# Designing a minibinder against a Bacillaceae SHSP domain

The chemical problem at this site was how to cover hydrophobic side chains that lie among charged ones. The target, an SHSP domain-containing protein from Bacillaceae, offers strands in which phenylalanine and isoleucine mingle with carboxylates and an arginine, along with a helical segment that is also partly greasy and partly acidic. Burying the nonpolar groups risks taking water away from their charged neighbors.

Target sequence: MGRNSEDNPFKEMEKWLEHFFLDPLTSYLDQSAFRIDIFETDAEYIVEALLTDYTAAMLSVILNGHELIIRAEKDKETVSREVDFPFLLTDKQVTSRFSCGILEIFISKTSKGSGKDRRVPIQ

Starting binder, 71 residues: PIIINIHLILIDPDRSLYRIVAVLDGETIAQTEEPVRGQRSARAAARAIKDELDLEYPPGTRYIKRFEKEN

A model of the two together, with the target as the first chain:
Amino acid sequence: MGRNSEDNPFKEMEKWLEHFFLDPLTSYLDQSAFRIDIFETDAEYIVEALLTDYTAAMLSVILNGHELIIRAEKDKETVSREVDFPFLLTDKQVTSRFSCGILEIFISKTSKGSGKDRRVPIQ
Amino acid sequence: PIIINIHLILIDPDRSLYRIVAVLDGETIAQTEEPVRGQRSARAAARAIKDELDLEYPPGTRYIKRFEKEN
Repeated sequence: MGRNSEDNPFKEMEKWLEHFFLDPLTSYLDQSAFRIDIFETDAEYIVEALLTDYTAAMLSVILNGHELIIRAEKDKETVSREVDFPFLLTDKQVTSRFSCGILEIFISKTSKGSGKDRRVPIQ
Repeated sequence: PIIINIHLILIDPDRSLYRIVAVLDGETIAQTEEPVRGQRSARAAARAIKDELDLEYPPGTRYIKRFEKEN
């Protein structure tokens, strides 16, 4: 189905949060890969990934349509998490920073992005 | 499934002070003892509260974290 099913983005996000956190796979991946927390503010969504044993150079943040991909590579081992949002993520301004073992990803509710699949620089 | 709401409440915008409160079924079940300064520190406090609650609640417990303003 299309990219423009945005009747009520807050209701879609609430349903998505319920589905995401109730899915047993989410709890499994928090323990087997790395933990993700998601916060909502008036202006943005904030995704936190707990990556205490990594440096920024080991990490990648990739936007692909509705999907946020967090990839962590250390030594010859790769772990990743994918978070599939109920809105088109590539249309949003997204910034990222890594500090003190926490990767923070800020997804603006109001500022537009390029609309293209892309890698987000990590500050 | 158990759903716990963690509220990151901005109680003093000028000082960026927050109180973090966890609520289940309308009842406060955990909170910060002292206000926390800064949005990033508020998120860290919310993480600490979730970690403590994970010791008491079953796998699959849902945590929704929201920033809010105090009325």

All structures and effects on binding described here were computed, and none was measured in the laboratory.

At the start, the binder's helix presented R40, R43, R47 and K50 to the target. Its fourth strand placed R62 against the target's F21 and L22, and K65 and F67 against the target's F39. Each replacement was made in the working design, meaning the best one up to that point.

## R43Y

Grafting R43Y onto the starting binder greatly loosened its predicted grip. From the binder's helix, R43 had lain against the target's F39, I46 and E48 and formed salt bridges with E48 and E104. Tyrosine gave up that charge pairing, but the design had no reliable docking position, so its contacts could not be read.

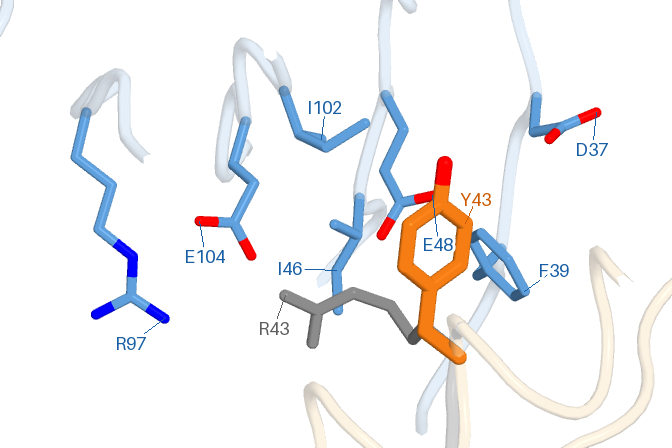
R43Y laid onto the earlier pose near target F39, E48 and E104, with the old side chain gray, the new one orange and target residues blue. Dashes in these pictures mark polar contacts in a single prediction; the description keeps to bonds found in a majority of the models.

## F67H

With F67H in the binder's fourth strand, predicted binding went down. Phenylalanine had rested on the target's F39 and T41, whereas histidine touched E40 and T41. The smaller, more polar ring probably made a poorer cover for F39.

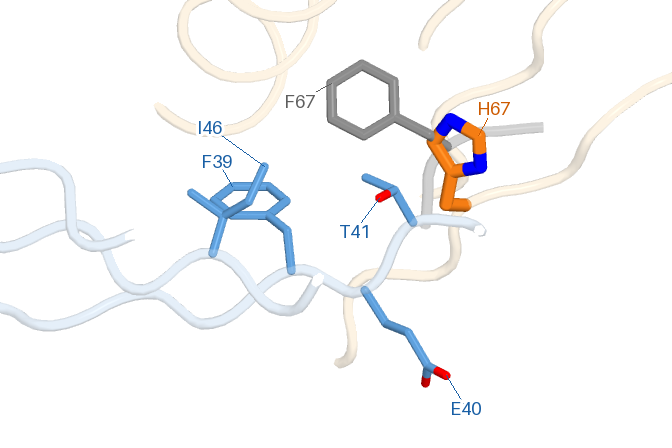
F67H beside target F39, E40 and T41.

## K65E

Once K65E was introduced, the binder was predicted to be much weaker. K65, in the fourth strand, had formed a salt bridge with the target's D37. Glutamate still touched the target's F39 but put a negative charge beside D37, a likely source of repulsion. The binder's K50 picked up a bridge to D37, apparently without making good the loss.

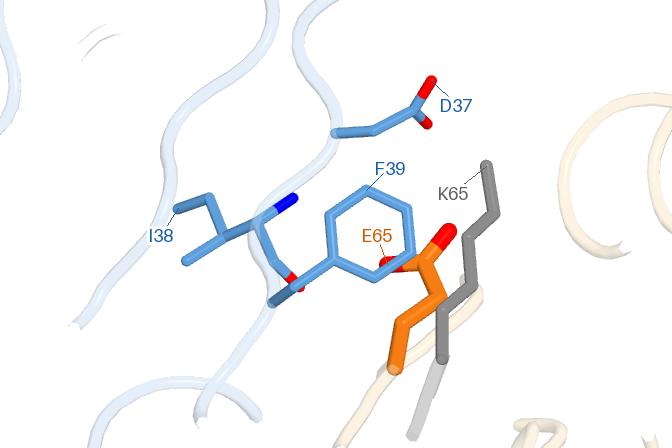
K65E beside target D37 and F39.

## R43K and F67Y

My read on the prediction for R43K with F67Y was a large loss in affinity. No dependable binding mode emerged. Lysine kept the charge but lacked arginine's broad guanidinium, which had reached both E48 and E104 on the target, while tyrosine added a hydroxyl to the ring at 67. Either replacement, or both, could have been responsible.

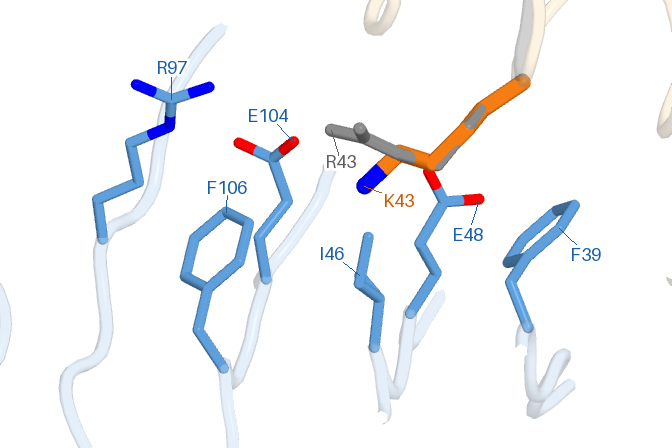
R43K laid onto the earlier pose near target F39, E48 and E104.

## R43M

Putting R43M into the working design loosened its modelled grip considerably. Methionine preserved the packing against the target's F39, I46 and E48 but lost the salt bridges to E48 and E104. In this arrangement, nonpolar contact alone seemed insufficient beside those carboxylates.

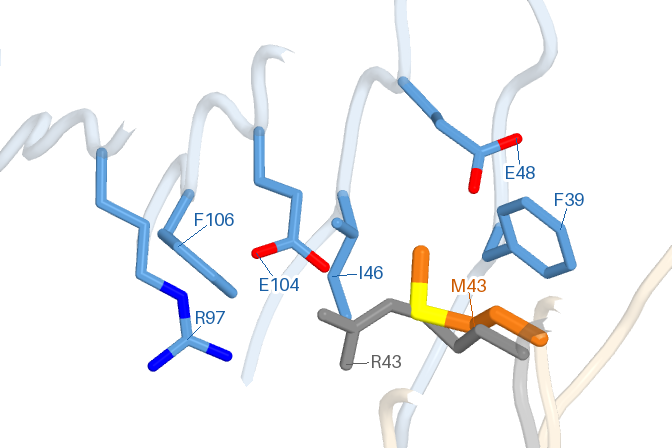
M43 in place of R43, near target F39, I46, E48 and E104.

## F67R

F67R sent predicted binding sharply down, and the binder found no trustworthy placement. A flexible, charged side chain was presumably a poor substitute for the phenyl ring that had lain on the target's F39 and T41.

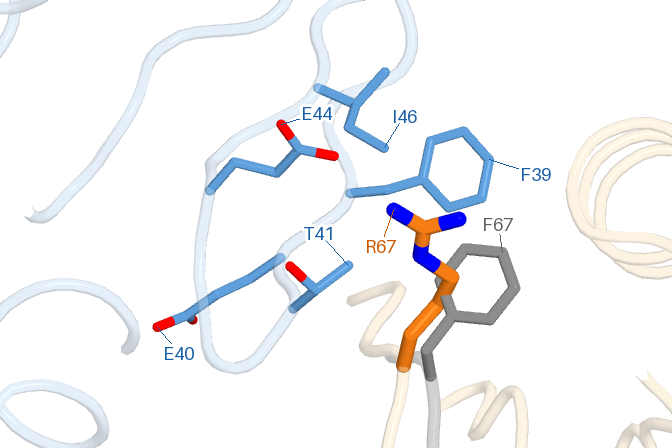
F67R near target F39, E40 and T41.

## R40F and Y63Q

Once R40F and Y63Q were introduced, the binder was predicted to be neither tighter nor weaker. On the helix, R40 gave up a salt bridge to the target's E104, a hydrogen bond to the S99 backbone and an awkward proximity to R97; phenylalanine settled against I102 and E104 instead. In the fourth strand, Y63 had only grazed the target's F21, whereas glutamine packed against it and hydrogen-bonded to the E18 backbone. Gains and losses may have cancelled, and neither replacement was kept.

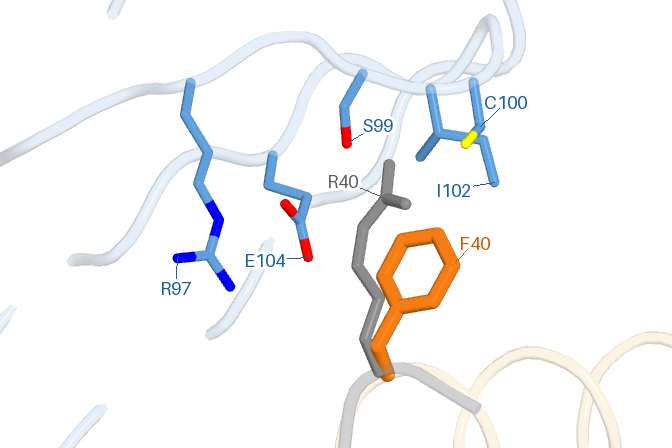
R40F near target R97, S99, I102 and E104.

## K50R and R62K

I read the prediction for K50R with R62K as a large gain in affinity. On the helix, K50 had simply sat near the target's like-charged R35. Arginine stayed close, but packed against R35 and formed a salt bridge with the target's D37. The binder's bridge to R35 passed from D51 to D54.

In the fourth strand, R62 had leaned on the target's F21 and L22. Lysine kept the L22 contact and hydrogen-bonded to S27 and the backbones of F21 and D23, an arrangement suited to its compact ammonium group. Both replacements plausibly helped, though neither was tested alone. This became the working design.

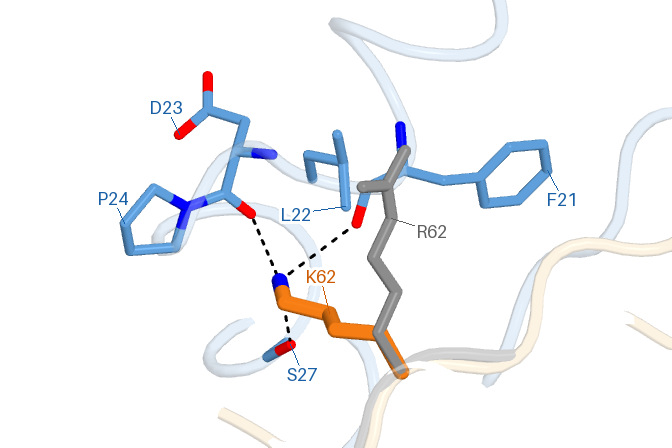
R62K, with the old binder laid onto the new pose, near target F21, L22, D23 and S27.

## R43Y, revisited

Grafting R43Y onto the design carrying R50 and K62 improved its predicted grip. Tyrosine lay against the target's F39, I46 and E104, with a hydrogen bond to E104 in place of arginine's salt bridges.

The binder also shifted. Its L8 left the target's F39 and its R40 lost the bridge to E104, while its L10 and Y18 reached the target's D42 and its Q39 hydrogen-bonded to T41. The replacement that had fared so badly earlier was now carried forward. Perhaps R50 and K62 anchored the binder well enough for it to settle around the ring.

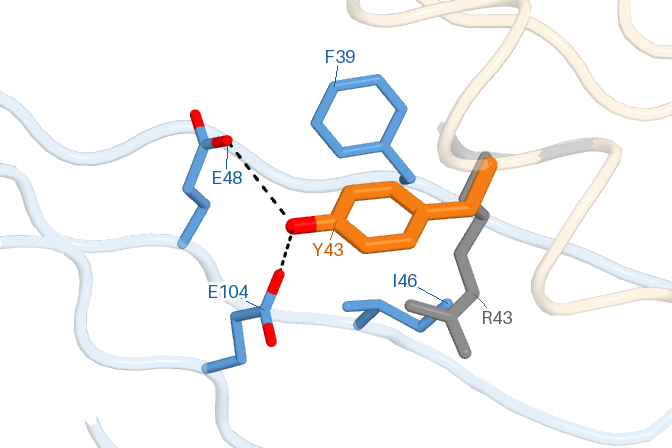
R43Y, with the old binder laid onto the new pose, near target F39, I46, E48 and E104.

## F67K

With F67K, computed binding went down. By now F67 lay against the target's E40, T41 and D42. Lysine kept those contacts but brought its charge near the target's K109, and the binder's K69 lost its salt bridge to D42. Despite the acidic neighbors, the position seemed to prefer an uncharged ring.

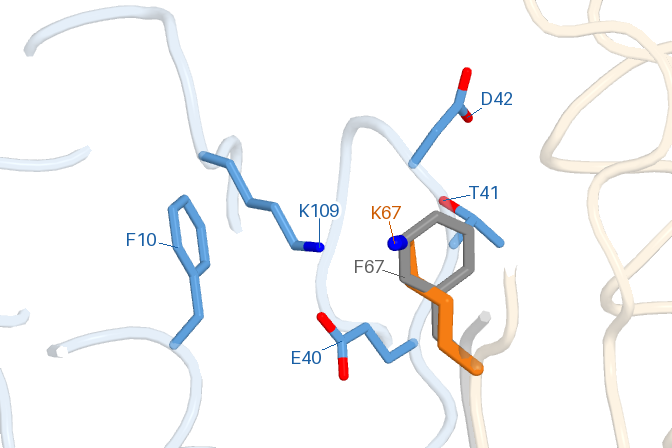
F67K near target E40, T41, D42 and K109.

## L10A

Once L10A was introduced, the modelled binder became much weaker. L10, in the first strand, had packed against the target's D42, and alanine made no lasting contact. That loss alone hardly explained so large an effect; leucine may also have supported the binder's own fold.

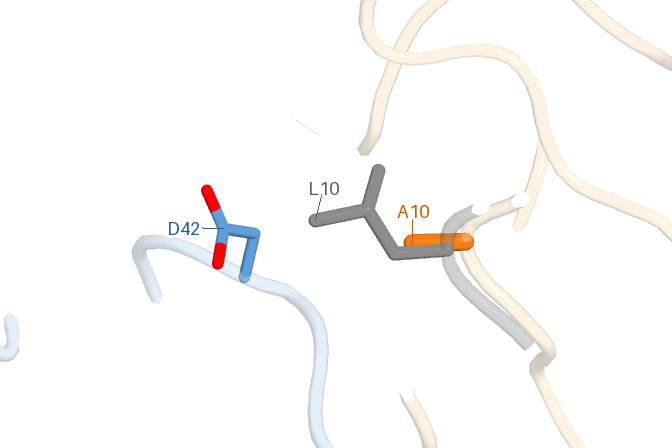
L10A beside target D42.

## Q39K and Y43H

For Q39K with Y43H, the prediction pointed to a large loss in affinity. The binder's Q39 had hydrogen-bonded to the target's T41 and A43 backbone, while Y43 had covered the target's F39 and I46 and bonded to E104. Histidine offered less surface and reach, and lysine added a charge. With two helix replacements and no credible docked structure, the cause remained unresolved.

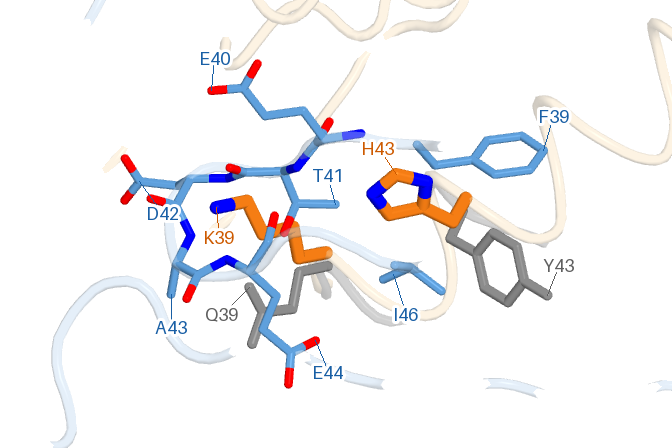
Y43H and Q39K laid onto the earlier pose near target F39, T41, A43, E44 and I46.

## Q39G

Adding Q39G to the working design improved its predicted grip. Glycine gave up glutamine's hydrogen bonds and its packing against the target's T41 and E44, and only brushed T41. Meanwhile, the binder's R47 gained packing against the target's E48. The contacts did not readily explain the gain, although removing bulk may have let the helix seat more comfortably. G39 was kept.

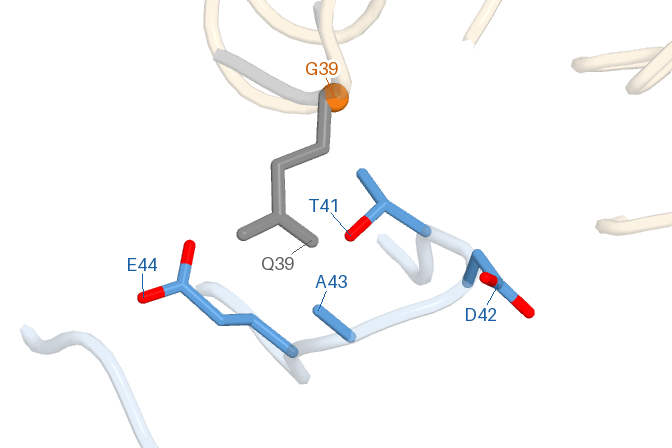
Q39G near target T41, A43 and E44.

## I64F

I64F left predicted binding essentially flat. In the fourth strand, isoleucine had touched the target's F21 and L22; phenylalanine touched L17, E18 and F21, and the binder's I3 lost contact with L22. The larger side chain apparently traded one part of the target's helix for another, and I64 stayed.

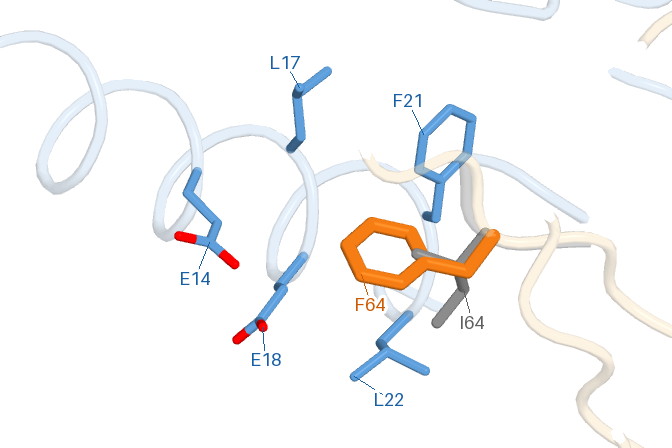
I64F near target L17, E18, F21 and L22.

## R47H

With R47H in place, the binder was expected to be about as tight as before. From the helix, R47 had packed against the target's F39 and E48 and formed salt bridges with E48 and E104. Histidine only hydrogen-bonded to E48, but the binder's Y43 gained packing and a hydrogen bond there too, which may have compensated. The working design kept R47.

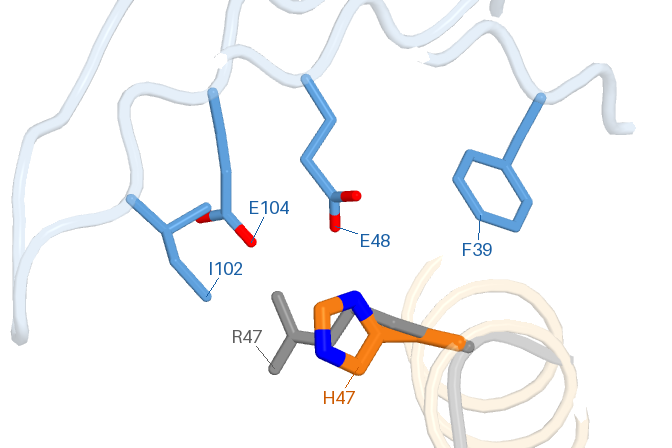
R47H near target F39, E48 and E104.

## Y43R

My read on Y43R was a large predicted loss in affinity. Arginine recovered its salt bridges to the target's E48 and E104, and the binder's L8 and R40 regained earlier contacts. However, the binder's L10 and Y18 let go of the target's D42, and R40 lost a bridge to E44. Tyrosine's value seemed to lie in the whole arrangement it supported, and it stayed.

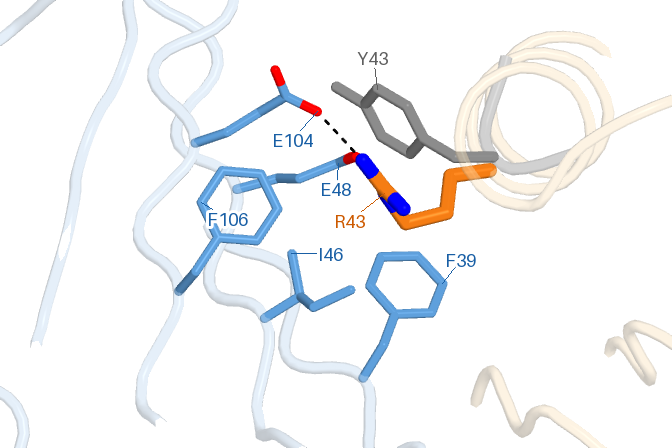
Y43R, with the old binder laid onto the new pose, near target F39, I46, E48 and E104.

## What this target wants from a binder

The best design overall carried Q39G, R43Y, K50R and R62K. It was predicted to bind far better than the start, with a confidently modelled interface.

Final binder: PIIINIHLILIDPDRSLYRIVAVLDGETIAQTEEPVRGGRSAYAAARAIRDELDLEYPPGTKYIKRFEKEN

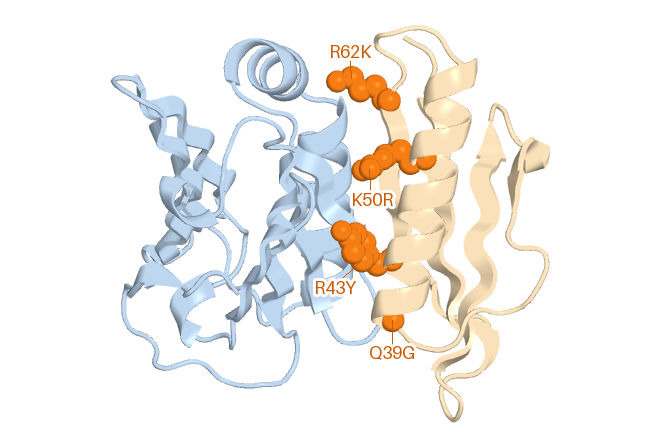
The final complex, with the target pale blue, the binder pale orange and side chains that differ from the start shown as orange spheres.

The predictions favor covering the target's F39 and I46 with a side chain that also offers a polar partner to E104. At binder position 43, that meant arginine in the starting design, but tyrosine once R50 and K62 were present. Around this center, they favor positive residues at 50 and 65 facing the target's D37, and lysine at 62 bonding to the target's F21 backbone and S27, although R50 and K62 earned their credit only together.

They also favor phenylalanine at binder position 67 and leucine at 10, both against the target's loop around D42, and glycine over glutamine at 39. Positions 47 and 64 were more forgiving, accepting histidine and phenylalanine respectively.

The models argue against an acid facing the target's D37, histidine or a positive charge at binder position 67, trimming L10 to alanine, and relying on packing alone at 43. They also caution against judging a side chain by its own salt bridges, since its worth here depended on how the rest of the binder sat.